Nanobody substitutions at the surface of ribonuclease VapC

The target is ribonuclease VapC: MTPSYLIDTDWIIHYLNGQEEIVKRLVALRKEGLAISVISLAELYEGVYYSTNPKGDKKALDDFLTGVLILGLEDEICKIFGKERGKLRKLKIVIGDFDLLIAATCLCYNLTLLTNNIKHFKIVEKLNIISINKPHK

The starting nanobody, numbered sequentially rather than by an antibody scheme, is: EVQLVESGGGLVQPGGSLTLSCAASGFTFSSYDMAWYRQAPGKKRELVAYILTNGNTIYMKSVKGRFTISRDNAKNSVYLQMNSLRAEDTAVYYCAASNWAQSTDYWGQGTLVTVSS

Backbone model:
């Protein structure tokens, strides 16, 4: 299955925490193909091992991962990262390495990024973003 | 052969309570998120409550504080405790099981809840 969406770390954390709109959206989108970057996987393991329920959250993460494609860092992603970093440096825009690698992965595979970190990612040209950013709880 | 069998539906007065049960078989229950959906006549099916494999729960806004979802992995069962029932809660209630390795959920046949004077 070719994925259509790449899920940023924050949405998966929100899923594990039972955030209503995130869970509903991910359940609805899974039929269209979901992926994560290996970068997000590393961040998720950090979060799970230090959570208040490590065994339960590890289990839930493992179950979730059975339904997603894990994308590694390939040569073409690295080329896109370099080009985007160079462009952003000329504009004097700073973005974290992990965020830019996630964005480069999306650009490489033409994926829509699911994230609430819209301020971080909106600076990357041609990146399609879906965010659930509610003004109320 | 996967089965989800709902029970506990019926007629109840406004303000009353019901407990719905769903007995599951044919799959590894502890690896599935479980949910209750409902569908009133002429309406779209809507999520009522959801419980993750780690025990975290989600409720639709109109039922939060009145309904409680729970699961018992030893009995392969999920429950919906419904309190302070209102006429708008009248619907067929469906048990569903979601696993991320599958593109489709498992569904029960539904149990009717009628809230009426």
């Amino acid at each position: 299955m070719t994925p259509s969406y790449l899920i940023d770390t924050d949405w998966i954390i929100h899923y594990l925490n039972g955030q209503e709109e995130i869970v509903k959206r991910l359940v609805a989108l899974r039929k269209e193909g979901l992926a994560i970057s290996v970068i997000s996987l590393a961040e998720l393991y950090e979060g799970v091992y230090y959570s208040t329920n490590p065994k339960g959250d590890k289990k839930a993460l493992d179950d979730f991962l059975t339904g997603v494609l894990i994308l590694g860092l390939e040569d073409e992603i690295c080329k896109i990262f370099g080009k985007e970093r160079g462009k952003l440096r000329k504009l004097k825009i700073v973005i974290g390495d992990f965020d830019l690698l996630i964005a480069a992965t999306c650009l490489c595979y033409n994926l829509t990024l699911l994230t609430n970190n819209i301020k971080h990612f909106k600076i990357v040209e041609k990146l399609n973003i879906i965010s659930i950013n509610k003004p109320h709880k | 052969e996967v089965q989800l069998v709902e029970s506990g539906g019926g007629l109840v007065q406004p303000g009353g309570s019901l407990t719905l049960s769903c007995a599951a078989s044919g799959f590894t229950f502890s690896s599935y998120d479980m949910a209750w959906y409902r569908q009133a006549p002429g309406k779209k099916r809507e999520l009522v409550a959801y419980i993750l494999t780690n025990g975290n729960t989600i409720y639709m806004k109109s039922v939060k504080g009145r309904f409680t979802i729970s699961r018992d992995n030893a009995k392969n069962s999920v429950y919906l405790q419904m309190n302070s029932l209102r006429a708008e809660d009248t619907a067929v209630y469906y048990c569903a099981a979601s696993n991320w390795a599958q593109s489709t959920d498992y569904w029960g046949q539904g149990t009717l809840v009628t809230v009426s004077s």

All structures and binding outcomes here are computational predictions, not measurements.

The first trial applies Ser31→Tyr/Gln102→Ile to the starting nanobody, our initial template. Ser31, in CDR1, hydrogen-bonds to target Lys59, while Gln102, in CDR3, only grazes target Arg30. The prediction is that the pair probably impairs binding. The variant cannot be placed reliably on the target. A bulky ring may be unable to reproduce the small serine's hydrogen bond, but either substitution could be responsible. The template stays.

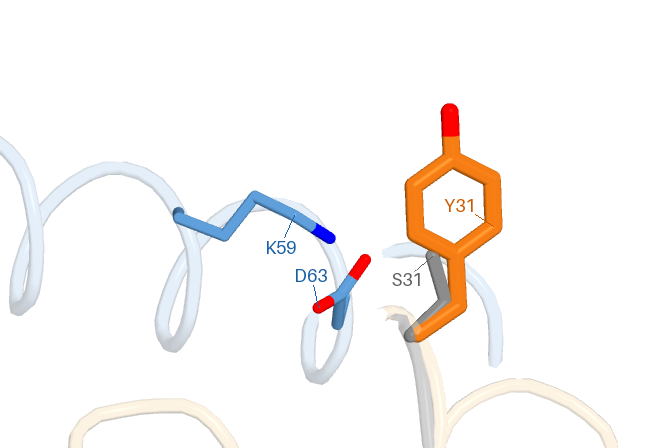
Ser31→Tyr overlaid on the template's pose, with the old side chain gray, the new one orange, and target Lys59 and Asp63 blue. Here and below, any dashes link polar atoms that lie close in one sampled model; a bond that most other predictions lack is treated as absent in the text.

Next comes Asn56→Thr in CDR2. The asparagine hydrogen-bonds to the backbone of target Leu16 and rests against target Asn17. In predicted binding, this variant underperforms the template, and its position on the target is uncertain. Threonine is also polar, but it is shorter and branches near the main chain, so its hydroxyl may not reach where the amide does.

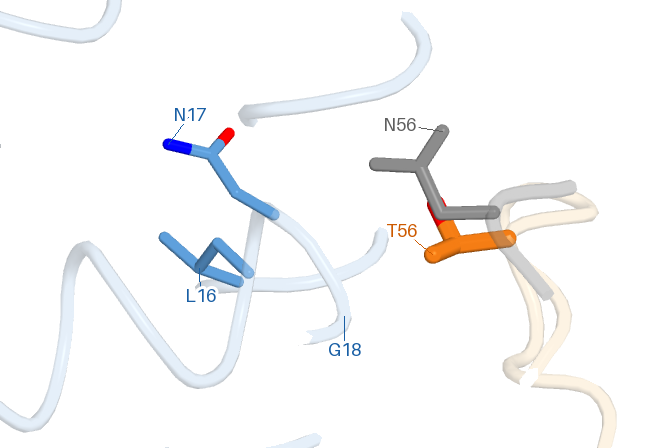
Asn56→Thr beside target Leu16, Asn17 and Gly18.

The third trial is Thr57→Tyr/Asn99→Thr. Both positions are peripheral: Thr57 in CDR2 brushes target Gly18, and Asn99 in CDR3 brushes target Arg30 and Thr66. The pair is predicted to weaken binding. No dependable complex emerges, and such faint original contacts do not explain the loss.

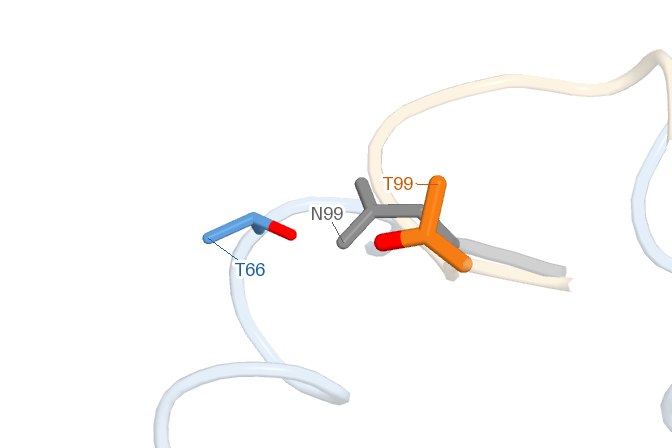
Asn99→Thr near target Thr66.

The fourth trial is Leu52→Glu/Trp100→Pro. Leu52 in CDR2 lies against target Tyr15 and Leu16. Trp100 in CDR3 hydrogen-bonds to that same tyrosine and packs against it, along with target Leu26, Val27, Arg30, Leu34, Asp63 and Phe64. As modelled, the pair probably impairs binding, and it leaves no trustworthy pose. Placing a charge on a largely nonpolar patch and removing a broad aromatic ring could each be costly, and this trial cannot separate them.

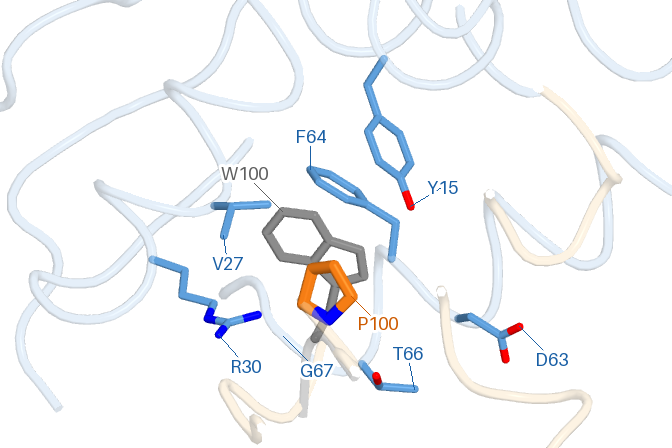
Trp100→Pro overlaid on the template's pose, among target residues including Tyr15, Val27, Arg30 and Phe64.

Still working from the starting sequence, the fifth trial makes Ile58→Val/Asp105→Met. Ile58 in CDR2 sits against target Gly18, Glu20 and Val23, and Asp105 in CDR3 forms a salt bridge with target Arg30. This variant far outperforms the template in predicted binding. Val58 keeps the same neighbours with one carbon fewer. Met105 only skims target Val27 and Arg30, while the binder's Ser98 gains a hydrogen bond to that arginine. Valine may fit more comfortably, and removing the aspartate may free the arginine for a new partner, though neither can be credited from this trial alone. Both substitutions enter the new template.

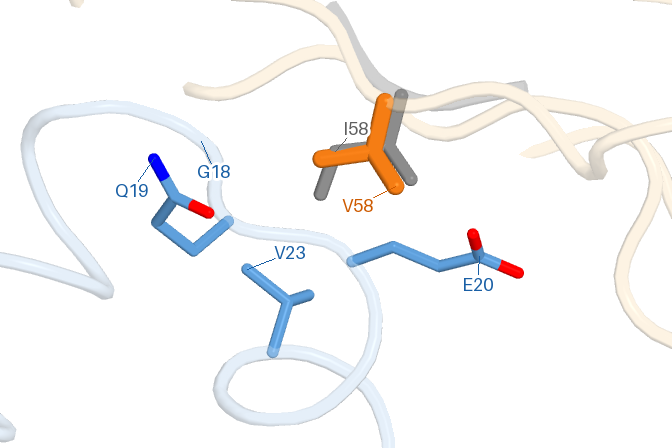
Ile58→Val beside target Gly18, Gln19, Glu20 and Val23.

The sixth trial is Tyr50→Leu/Ser103→Lys. Tyr50 in CDR2 covers target Val23 and Val27, and Ser103 in CDR3 lightly touches target Arg30 and Lys31. The pair is predicted to weaken binding greatly, with no reliable placement. Leucine may cover the two helical valines less well than a flat ring, and lysine would bring positive charge toward two basic residues. Either effect could dominate.

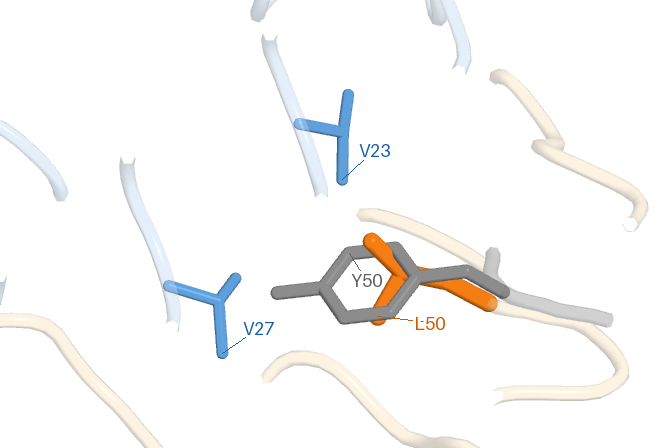
Tyr50→Leu beside target Val23 and Val27.

The seventh trial makes Trp100→Val alone. In the current template, the tryptophan hydrogen-bonds to target Tyr15 and contacts target Tyr15, Leu26, Val27, Arg30, Asp63 and Phe64. By the calculation, valine probably impairs binding severely. The complex is too uncertain to read new contacts from. Hydrophobic character alone seems insufficient here, since valine has neither the span of an indole ring nor its hydrogen-bond donor.

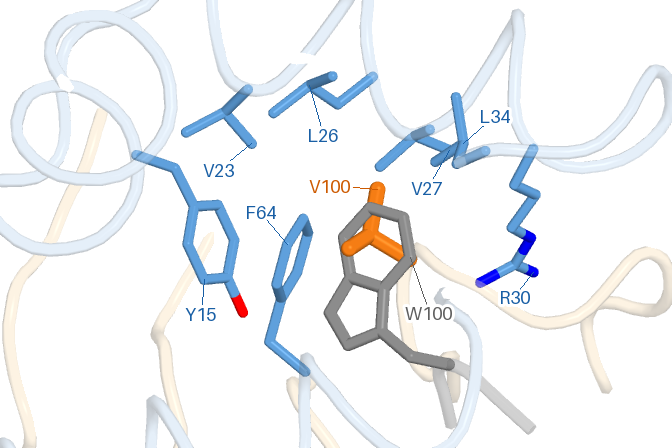
Trp100→Val overlaid on the template's pose, among target residues including Tyr15, Leu26, Val27 and Phe64.

The eighth trial is Trp100→Pro/Met105→Asp, replacing the same tryptophan and the methionine that skims target Val27 and Arg30. The variant is computed to underperform the template. Pro100 touches only target Tyr15, Leu26 and Phe64, and Asp105 restores the salt bridge to target Arg30. Elsewhere, binder Asn99 gains hydrogen bonds to target Arg30 and the backbone of target Asp63, binder Ala101 trades target Thr66 for Phe64, and framework Leu47 leaves target Lys24. The interface rearranges, apparently without making up for what it gives away.

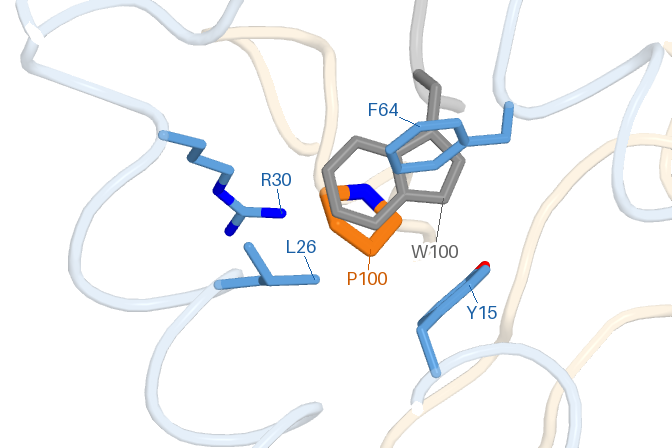
Trp100→Pro with the template overlaid on the variant's pose, beside target Tyr15, Leu26, Arg30 and Phe64.

The ninth trial isolates Trp100→Pro, removing the ring that spans target Tyr15, Val27 and Phe64 while keeping binder Met105. The substitution is predicted to weaken binding. Proline retains only the contact with target Phe64, and binder Ala101 loses its backbone hydrogen bond to target Thr66. Target Arg30 gains a hydrogen bond from the binder's Gln102 backbone and closer packing from its Met105. Lost aromatic contact is the likely cost. Proline fares less badly than valine, perhaps because it favors a loop shape that allows partial compensation.

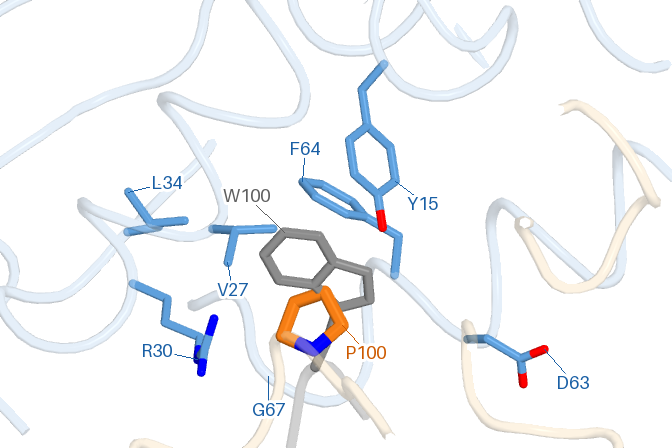
Trp100→Pro among target residues including Tyr15, Arg30, Asp63 and Phe64.

The tenth trial is Val58→Ile/Trp100→Pro. It again replaces the tryptophan, together with the valine lying against target Gly18, Glu20 and Val23. The modelling says this probably impairs binding severely, and it gives no dependable pose. Because the drop is larger than with proline alone, valine appears preferable to isoleucine at binder position 58, at least in this background. The extra carbon may crowd the target surface.

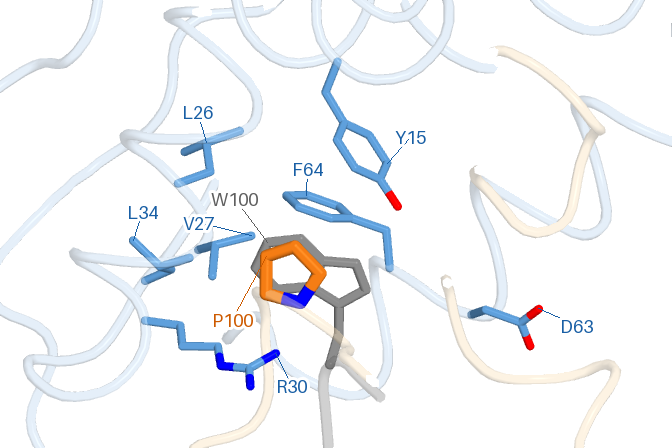
Trp100→Pro overlaid on the template's pose, with target residues including Tyr15, Leu26, Leu34 and Phe64.

The eleventh trial is Tyr59→Phe/Ser98→Gly. Tyr59 in CDR2 just reaches target Glu20, and Ser98 in CDR3 hydrogen-bonds to target Arg30. Predicted binding falls below that of the template. Phe59 keeps the marginal contact, whereas Gly98 merely grazes the arginine. The missing hydrogen bond, perhaps with a more flexible loop, is a plausible cause, although the loss of the tyrosine hydroxyl may also contribute.

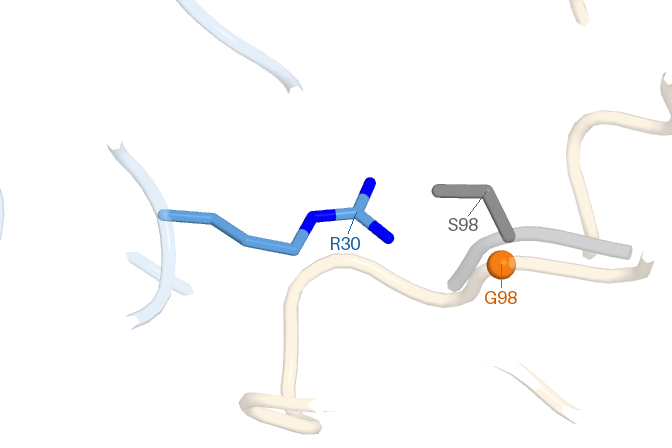
Ser98→Gly beside target Arg30.

The twelfth trial is Leu52→Trp/Trp100→His. Both original residues contact target Tyr15, with the leucine also meeting target Leu16 and the tryptophan extending to target Val27 and Phe64. The pair is expected to weaken binding greatly, and the variant has no well-defined position. Tryptophan may be too large for the leucine's space, while histidine, though aromatic and able to hydrogen-bond, is smaller and more polar than the residue it replaces.

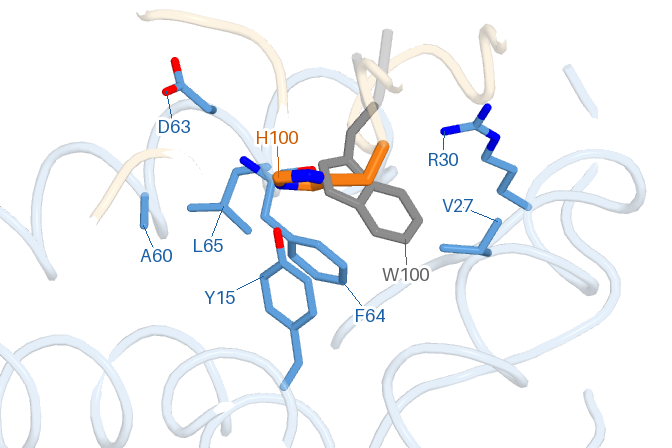
Trp100→His overlaid on the template's pose, among target residues including Tyr15, Val27, Asp63 and Phe64.

The thirteenth trial makes Met105→Asp alone, returning the starting residue to a position where methionine lightly touches target Val27 and Arg30. In the prediction, this probably impairs binding. The salt bridge to target Arg30 returns, and the hydrogen bond from binder Ser98 disappears. This single change shows that methionine is favored over aspartate here, possibly because aspartate competes with the serine for the arginine. An exposed salt bridge need not be a net gain, since both charges must shed some water to form it.

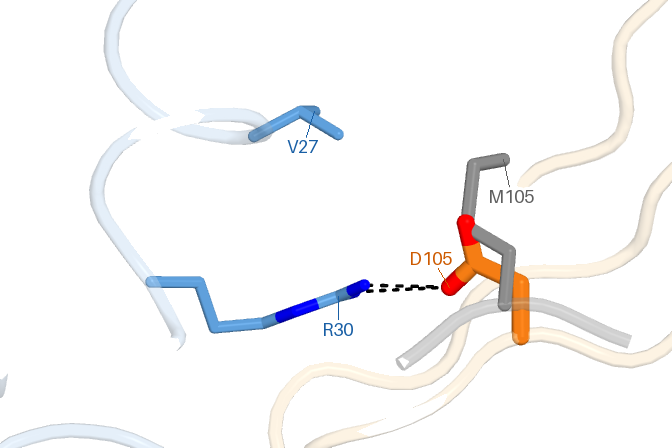
Met105→Asp beside target Val27 and Arg30.

The fourteenth trial is Ser103→Ala, at the CDR3 serine that makes glancing contact with target Arg30 and Lys31. The variant outperforms the template in computed binding. Ala103 now packs against target Arg30. An arginine has a nonpolar stretch behind its charged tip, and a methyl group may settle there more readily than a hydroxyl that prefers water. Ala103 joins Val58 and Met105 in the template.

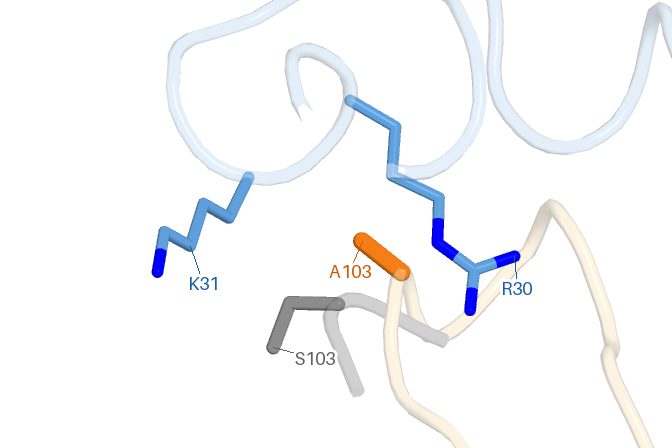
Ser103→Ala beside target Arg30 and Lys31.

The fifteenth trial is Asn54→Arg in CDR2. The asparagine hydrogen-bonds to target Asp57 and the backbone of target Leu16, while nestling against target Gly56 and Ala60. The substitution is predicted to weaken binding greatly, leaving no credible pose. Although arginine could in principle pair with the aspartate, it is probably too long for a site where a compact amide bridges two parts of the target.

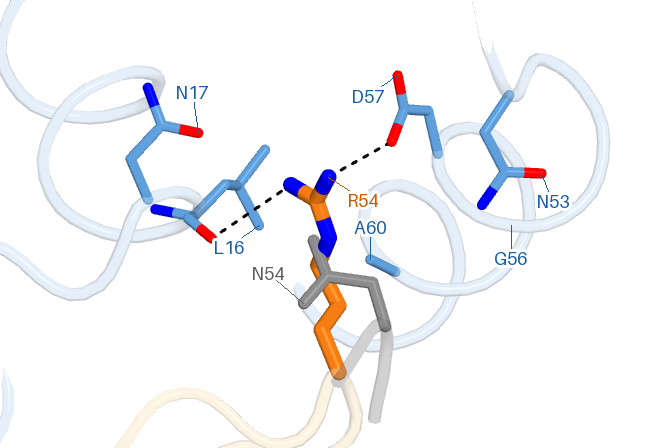
Asn54→Arg among target residues including Leu16, Gly56, Asp57 and Ala60.

The sixteenth trial is Ser31→Leu/Asn99→Leu. Ser31 hydrogen-bonds to target Lys59, and Asn99 now only brushes target Arg30. As computed, the pair probably impairs binding severely, and the new contacts cannot be assigned. Leucine's side chain cannot hydrogen-bond to the lysine, which may be part of the cost. Neither binder position is ever changed alone, however, so their separate importance remains uncertain.

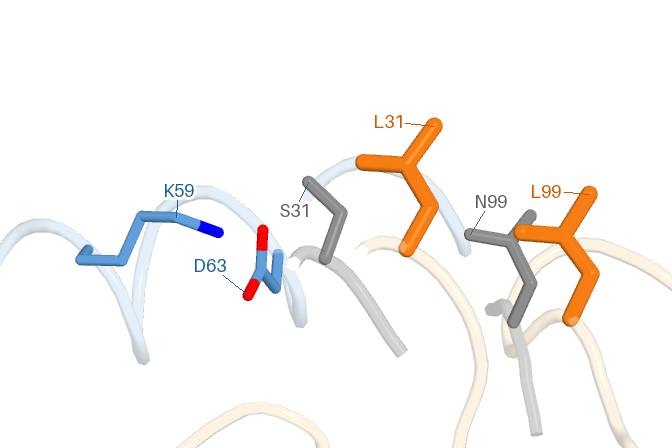
Ser31→Leu/Asn99→Leu with target Lys59 and Asp63.

The seventeenth trial is Thr53→Pro/Ser98→Glu. Thr53 in CDR2 lies at the edge of target Ala60 and Asp63, and Ser98 hydrogen-bonds to target Arg30. The variant falls far short of the template in predicted binding and cannot be positioned with confidence. Proline may distort the loop carrying binder Leu52 and Asn54, and glutamate, despite its complementary charge, may be too long to take over the serine's bond. The template is retained.

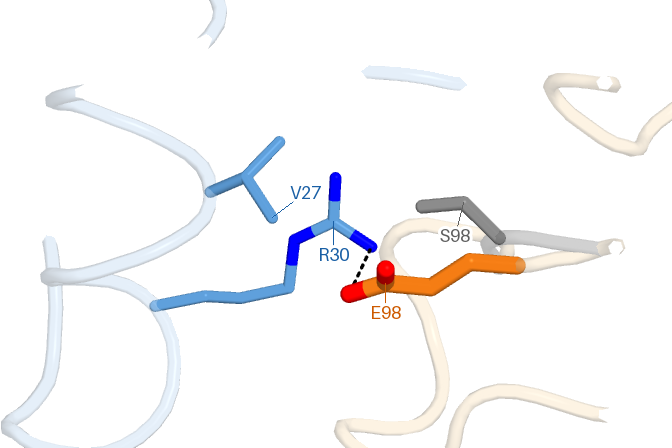
Ser98→Glu beside target Val27 and Arg30.

The best design of the series carries Ile58→Val/Ser103→Ala/Asp105→Met. It ranks far above the start in predicted binding, and its modelled interface is moderately confident. Its sequence is: EVQLVESGGGLVQPGGSLTLSCAASGFTFSSYDMAWYRQAPGKKRELVAYILTNGNTVYMKSVKGRFTISRDNAKNSVYLQMNSLRAEDTAVYYCAASNWAQATMYWGQGTLVTVSS

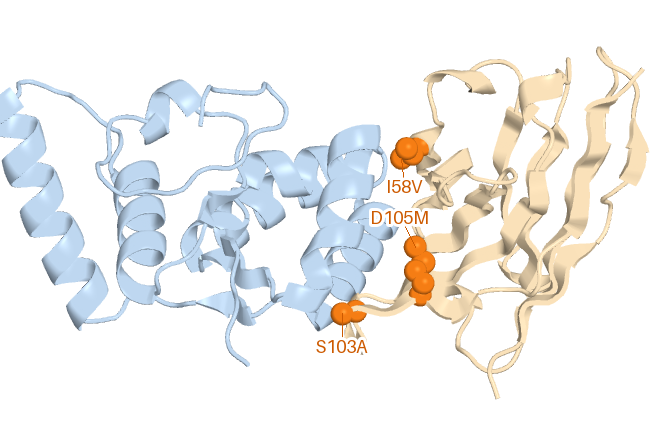
The whole final complex, with the target pale blue, the binder pale orange, and side chains that differ from the start as orange spheres.

For this target, the predictions favor a large aromatic anchor at binder position 100, where tryptophan hydrogen-bonds to target Tyr15 and covers the helical surface around target Leu26, Val27 and Phe64. Valine and proline each do worse there. In CDR2, they favor compact amides at Asn54 and Asn56, both bonded to the backbone of target Leu16, and apparently valine over isoleucine at position 58. The packing of binder Tyr50 and Leu52 and the hydrogen bond of binder Ser31 also seem worth keeping, though that evidence comes only from paired substitutions.

Around target Arg30, the predictions favor uncharged binder residues: a hydrogen bond from Ser98, packing from Ala103, and methionine at 105, with the Thr104 backbone adding another hydrogen bond in the final model. They argue against shrinking the anchor, against putting long side chains in place of short polar ones, and against adding a charge simply because the target offers an opposite charge nearby.